Side-chain edits in a nanobody modelled against a cupin domain protein

A glutamate lies on a strand of the target, its negative charge next to a patch of nonpolar valines. The target is a cupin domain-containing protein from Eubacteriales, and the binder is a nanobody of 118 residues. All structures and binding effects described here are computed, and none has been measured.

Target sequence: MIKKQEELKVTVTEKAKGGEGVFVNEHVLVGDEFFGKGRLYAKCKLAPGHSVGNHTHTGEMEVCYFLSGEGTVECDGVETKVKAGDVNLVNPGENHAVINTGNEDLVYMALILYA

Starting nanobody: QVQLVESGGGLVQPGGSLRLSCAASGFTFSSYQMNWYRQVPGQGLEWVTSILPSGTAVYADSVKGRFTVSRDNPKSTVSLQMNSLKPEDTGVYYCMALYLDGDEEEHWGQGTQVTVSS

Predicted structure:
């Protein structure tokens, strides 16, 4: 089975997790395609100044694999710059925010698996 | 029962304009994200634009600057103003209502044909 990029489901969230602006997800997997093992595998996009607010993952992990743009990941009040090729791994019980602090779209793959 | 009915399609010359409308019934329209997709000849469905309950809109790169989506929550309608139309905009345009909180619900209309040809 091949899913063409233009046929992928798109979801749009305003002020995701208490962040700023708009969070756009292009979903690679949906519904039963996770086999009950996860809930998110998507290409995510944040315009400059947009963010996903700080939140904690409970009973699950998240990987954010950055593809383009520049941004900042915040965890426990500590900000770390990220760029293409960098990975934010969030273990169960950990928190993070993802902020586009650059001048172009921040694009990354997000994967959430259940622990 | 949920219904989404698209209208406003037709034949237009390149560079022309059309306005599509989608009338919704059978659900709480103001709580749903509304979407336009199109079926391009020889391809699958392509996402065109989304508009949130708040009125915030997001566009595919291929239509940004040419298309404008709007919603009228009291009238349960979503509209798509299409300007500077190109032959590659030809296709069947579908309205889709999406509920994002809890279990996802998708409702699709029957589509309206847009043909851009000289």
């Amino acid at each position: 089975m091949i899913k063409k990029q233009e046929e992928l489901k798109v979801t749009v969230t305003e002020k995701a997790k208490g962040g700023e602006g708009v969070f756009v997800n292009e979903h690679v997997l949906v519904g039963d395609e996770f086999f009950g093992k996860g809930r998110l595998y998507a290409k995510c996009k944040l315009a400059p100044g947009h963010s996903v607010g700080n939140h904690t993952h409970t009973g699950e992990m998240e990987v954010c694999y950055f593809l383009s743009g520049e941004g900042t990941v915040e965890c426990d009040g500590v900000e770390t710059k990220v760029k293409a090729g960098d990975v934010n791994l969030v273990n169960p019980g950990e928190n993070h925010a993802v902020i586009n602090t650059g001048n172009e779209d921040l694009v990354y793959m997000a994967l959430i698996l259940y622990a | 029962q949920v219904q989404l009915v698209e209208s406003g399609g037709g034949l237009v010359q390149p560079g022309g304009s059309l306005r599509l409308s989608c009338a919704a019934s059978g659900f709480t329209f103001s709580s749903y994200q509304m979407n336009w997709y199109r079926q391009v000849p020889g391809q699958g469905l392509e996402w065109v634009t989304s508009i949130l309950p708040s009125g915030t809109a997001v566009y595919a790169d291929s239509v940004k600057g040419r298309f404008t989506v709007s919603r009228d929550n009291p009238k349960s309608t979503v509209s798509l103003q299409m300007n500077s139309l190109k032959p590659e905009d030809t296709g069947v345009y579908y309205c889709m209502a999406l509920y994002l909180d809890g279990d996802e619900e998708e409702h699709w209309g029957q589509g309206t044909q847009v043909t851009v040809s000289s």

Numbering is sequential along each chain and follows no antibody scheme. Each design is made from the best one so far, called the working design, and is compared with it. The starting nanobody fills that role at first, although it cannot be placed on the target with confidence.

The first design changes Ser54 to Asn in the binder's CDR2 loop, and the predicted effect is negative. The edit exchanges a small hydroxyl side chain for a longer amide. Neither version has a reliable pose, so no contact explains the difference, and Ser54 stays.

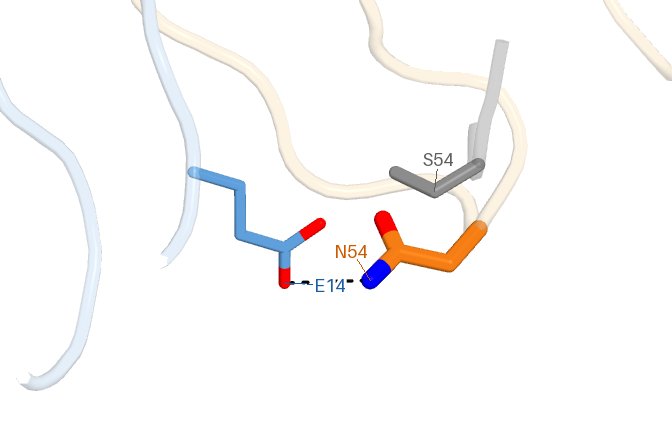
Binder Ser54 to Asn near target Glu14, with the old side chain gray, the new one orange and target residues blue, as in all the close-ups. The close-ups each come from a single predicted structure, whose polar contacts are dashed; the text goes by what most predictions agree on, which may be fewer bonds.

Gln33 to Met in CDR1, together with Ser50 to Met and Val58 to Met in CDR2, is computed to be unfavorable. Three flexible, nonpolar side chains replace two polar ones and a compact valine, and the binder's placement remains uncertain. The loss cannot be assigned to any one edit, and all three are dropped.

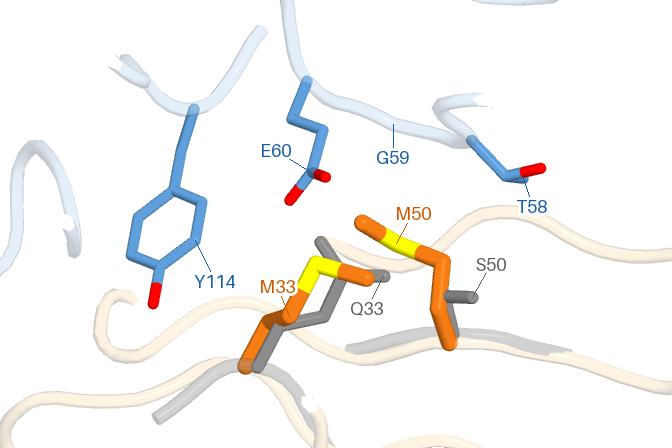
Binder Gln33 to Met and Ser50 to Met, with the old binder laid onto the new pose, near target Thr58, Gly59, Glu60 and Tyr114.

A design combining Ser50 to Gly and Ser54 to Tyr in CDR2 with Glu106 to Trp in CDR3 is inferior by the score. It removes one side chain and adds two large aromatic rings without producing a dependable pose. There are no trustworthy contacts to interpret, and the starting sequence remains the working design.

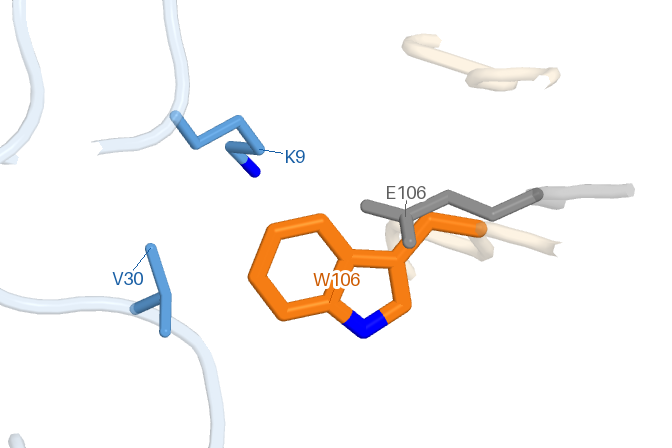
Binder Glu106 to Trp, shown with target Lys9 and Val30.

Glu104 to Pro in CDR3 is predicted to be tolerated, with about the same result as the start. Proline removes a negative charge and restricts the backbone, but the complex is as poorly defined as before. The edit is not carried forward.

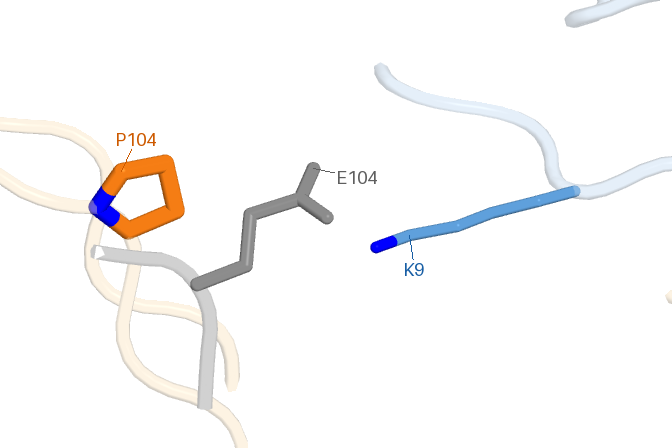
Binder Glu104 to Pro, shown with target Lys9.

With Ser31 to Asp and Gln33 to Arg in CDR1 and Thr56 to Asn in CDR2, predicted affinity is lower. The two new charges and the amide leave the binder without a settled position, so the cause is unresolved. This combination is set aside.

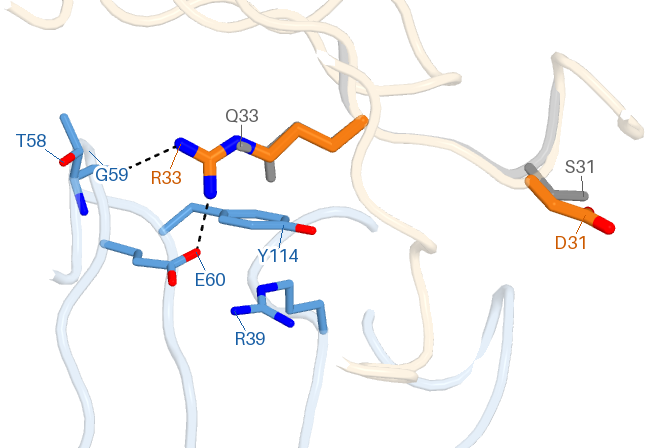
Binder Gln33 to Arg and Ser31 to Asp, with the old binder laid onto the new pose, near target Arg39, Thr58, Gly59, Glu60 and Tyr114.

Val58 to Tyr in CDR2 is predicted to be damaging. A small branched side chain gives way to a bulky ring, but neither version docks convincingly, so crowding is only a possible explanation. The binder keeps Val58.

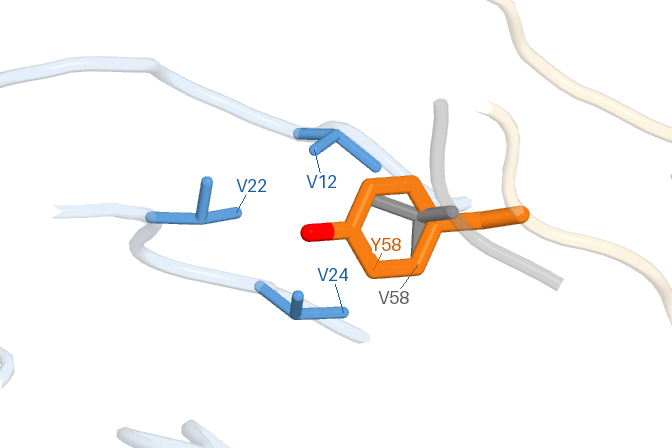
Binder Val58 to Tyr, shown with target Val12, Val22 and Val24.

Leu52 to Thr in CDR2 is predicted to be advantageous. With leucine there is no reliable pose, whereas with threonine the binder takes up a defined position on the target's strands. Binder Thr52 rests against target Val12 and Glu14 and forms a hydrogen bond to Glu14. Threonine probably suits this boundary between nonpolar and charged surface because it offers a methyl group for packing and a hydroxyl for the glutamate. Leucine is larger and has no side-chain donor. This becomes the working design.

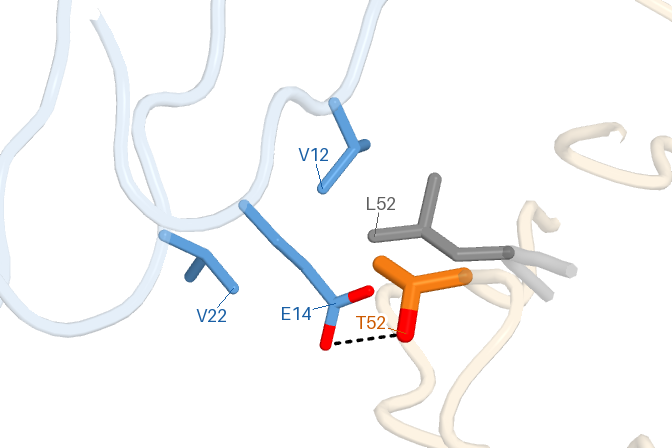
Binder Leu52 to Thr, shown with target Val12, Glu14 and Val22.

For Thr56 to Ile, also in CDR2, the predicted effect is positive. Binder Thr56 lies against target Val22, and isoleucine keeps that contact while also reaching target Glu14. The two side chains branch in the same way, but isoleucine is longer and wholly nonpolar. It plausibly covers more of the valine and the carbon portion of the glutamate. Ile56 joins Thr52 in the working design.

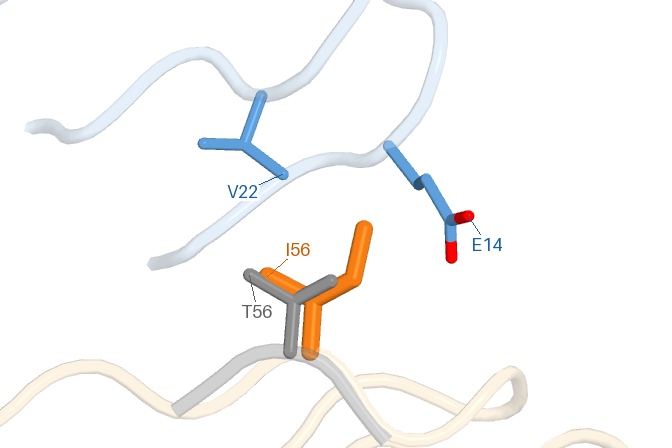
Binder Thr56 to Ile, shown with target Glu14 and Val22.

The next design pairs Pro53 to Val in CDR2 with Asp103 to Tyr and Glu104 to Asn in CDR3, and it is superior by the score. Binder residue 53 only grazes target Glu14, as either proline or valine, and residue 103 has no lasting target contact in either form. Binder Glu104 forms a salt bridge with target Lys9, which Asn104 gives up without finding another partner.

Contacts also shift away from the edited positions. Binder Ser50 now packs against target Val12, and framework Asp61 gains a salt bridge with target Lys45. Binder Gln33 loses its hydrogen bond to the backbone of target Val12, binder Trp47 loses a backbone-to-backbone hydrogen bond with target Glu6, and Thr52 no longer packs against Val12. This pattern suggests a small reseating of the binder, for which no single edit can be credited. All three are carried forward.

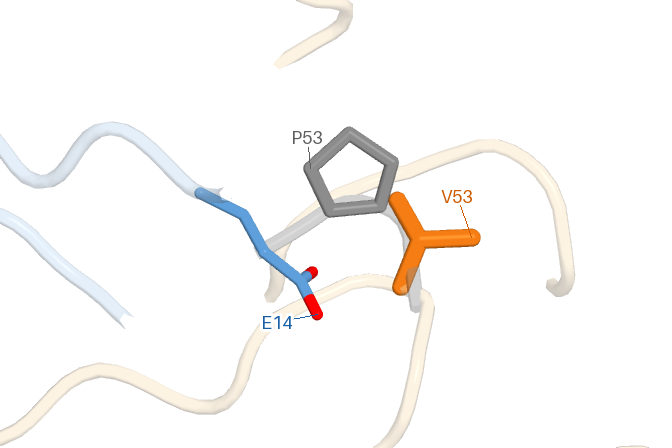
Binder Pro53 to Val, shown with target Glu14.

Thr52 to Arg, Ser54 to Lys and Ile56 to Lys, made together in CDR2, are computed to be strongly unfavorable. In the working design, Thr52 and Ser54 both form hydrogen bonds to target Glu14, Thr52 also packs against it, and Ile56 sits on target Val22. After the edits, the binder can no longer be placed reliably. Positive charges might seem a natural match for a glutamate, but these long side chains probably cannot reproduce the close fit of the two hydroxyls and the isoleucine. Their separate effects are unknown, and none is kept.

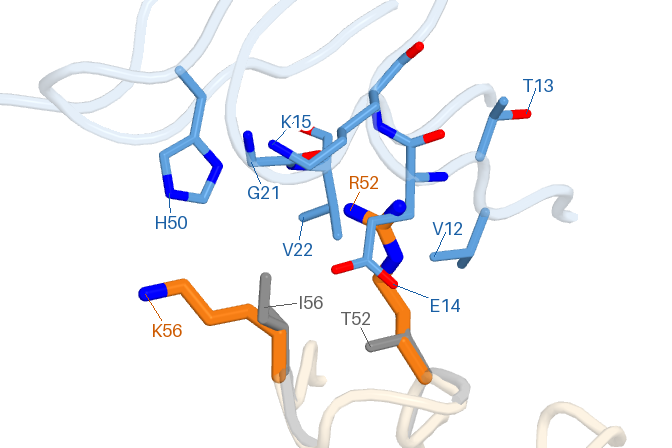
Binder Thr52 to Arg and Ile56 to Lys, with the variant laid onto the earlier design's pose, near target Val12, Glu14, Lys15, Val22 and His50.

When Ser54 to Arg is made alone, predicted affinity is much lower. The serine's hydrogen bond to target Glu14 is replaced by one from the backbone of binder residue 54. The arginine packs against the glutamate but forms no salt bridge with it. Elsewhere, binder Gln33 regains its hydrogen bond to the backbone of target Val12, Thr52 packs against Val12 again, and binder Leu100 meets target Thr11, while the bridge from binder Asp61 to target Lys45 is lost. The added contacts do not compensate. The likely reading is that a short hydroxyl side chain serves Glu14 better than a long charged one, and Ser54 is retained.

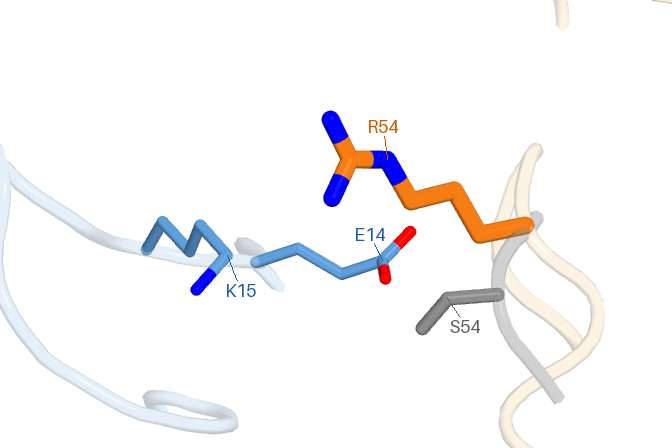
Binder Ser54 to Arg, shown with target Glu14 and Lys15.

Thr52 to Leu, which restores the starting residue, is predicted to be severely damaging. Threonine's hydrogen bond and packing with target Glu14 give way to a complex with no well-defined arrangement, even though the other accepted edits are all present. This supports the inference that the pose depends on a small polar residue here. The working design keeps Thr52.

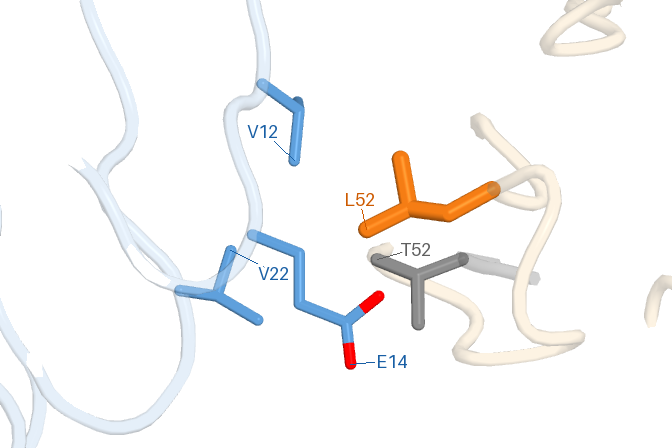
Binder Thr52 to Leu, shown with target Val12, Glu14 and Val22.

Ser50 to Val in CDR2 gives a design that is inferior by the score. Both side chains pack against target Val12, so the more hydrophobic residue finds no new partner, and the salt bridge between binder Asp61 and target Lys45 disappears. The branched valine may shift the binder enough to disturb that pair, although the local contacts do not establish this. Ser50 remains.

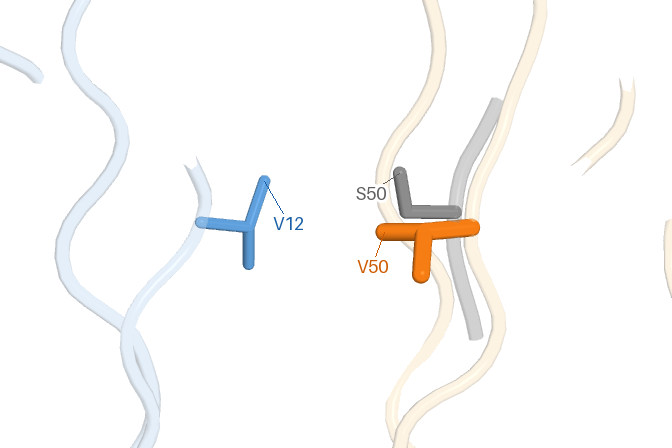
Binder Ser50 to Val, shown with target Val12.

The predicted effect of Thr52 to Tyr is strongly negative. The threonine's hydrogen bond and packing with target Glu14 are again replaced by an uncertain pose. Tyrosine has a hydroxyl too, but carries it at the far end of a large ring. Taken with the leucine and arginine designs, this suggests that position 52 needs both small size and a donor close to the backbone. The edit is discarded.

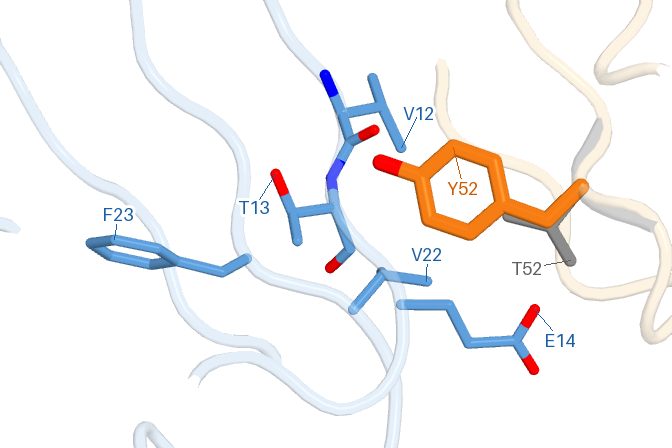
Binder Thr52 to Tyr, with the variant laid onto the earlier design's pose, near target Val12, Thr13, Glu14, Val22 and Phe23.

Ser31 to Asp in CDR1, with Tyr99 to Arg and Leu100 to Thr in CDR3, is computed to be favorable. Binder residues 31 and 99 make no persistent target contact before or after, and the faint contact of Leu100 with target Val12 is absent with threonine. The contacts therefore do not explain the gain, and no edit is isolated as its source. All three enter the working design.

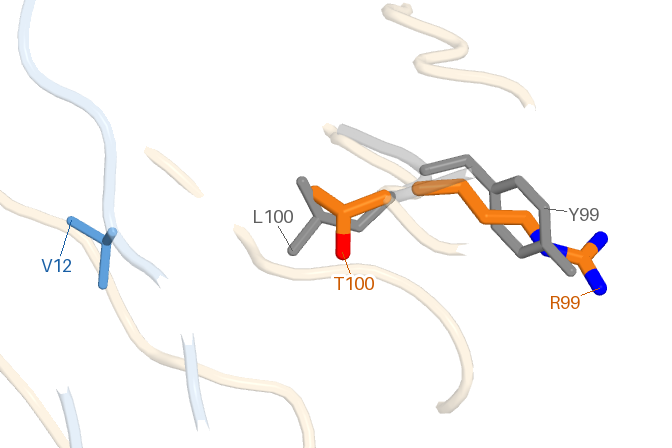
Binder Leu100 to Thr and Tyr99 to Arg, shown with target Val12.

Ile56 to Tyr in CDR2 is predicted to be tolerated, leaving the result essentially unchanged. The ring preserves isoleucine's packing against target Val22 and extends to target His50. This position appears to have room for a larger side chain, but the extra contact brings no clear predicted benefit, and Ile56 stays.

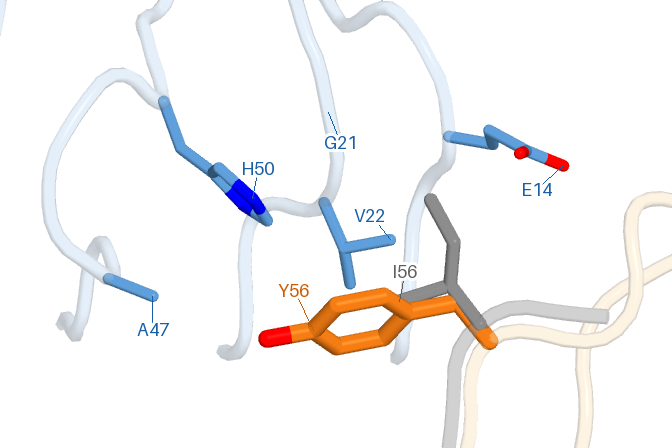
Binder Ile56 to Tyr, shown with target Glu14, Gly21, Val22, Ala47 and His50.

The best design overall carries Ser31 to Asp, Leu52 to Thr, Pro53 to Val, Thr56 to Ile, Tyr99 to Arg, Leu100 to Thr, Asp103 to Tyr and Glu104 to Asn. It is far superior to the start by the score, and its interface is predicted with confidence.

Final nanobody: QVQLVESGGGLVQPGGSLRLSCAASGFTFSDYQMNWYRQVPGQGLEWVTSITVSGIAVYADSVKGRFTVSRDNPKSTVSLQMNSLKPEDTGVYYCMALRTDGYNEEHWGQGTQVTVSS

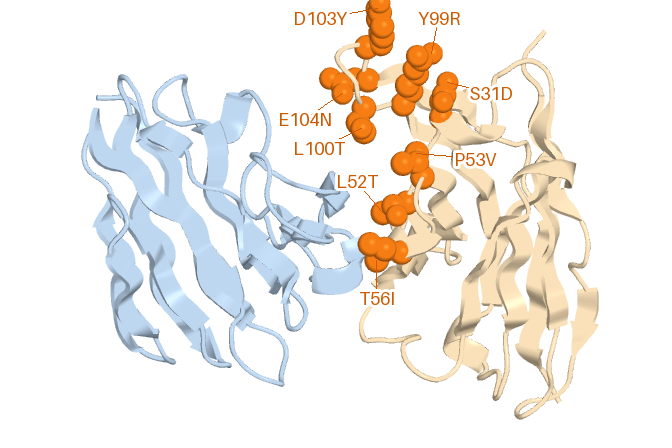
The whole final complex, with the target pale blue, the binder pale orange and the side chains that differ from the start as orange spheres.

The predictions favor a binder that meets target Glu14 with short hydroxyl side chains and covers the neighboring valines closely. Binder Thr52 and Ser54 supply the hydrogen bonds to Glu14. Binder Ile56 covers target Val22, where isoleucine is preferred to threonine and tyrosine does about as well. Target Val12 is covered by binder Gln33, Ser50 and Val58, and Val58 also reaches target Val24.

The binder's framework completes the modelled interface, although no edit tests these positions. Binder Trp47 packs against target Val10, binder Glu46 lies against target Glu6, and the backbone of binder Gly44 forms a hydrogen bond to target Glu7. Binder Asp61 pairs with target Lys45, and binder Lys64 pairs with target Asp105 while lying close to the like charge of Lys45. CDR3 makes no steady contact in this model.

The predictions argue against leucine or tyrosine at binder position 52, arginine at 54 and valine at 50, and against filling CDR2 with long positive side chains to match the glutamate. They favor small hydrogen-bond donors at 52 and 54, a serine at 50 and a sizeable hydrophobic side chain at 56.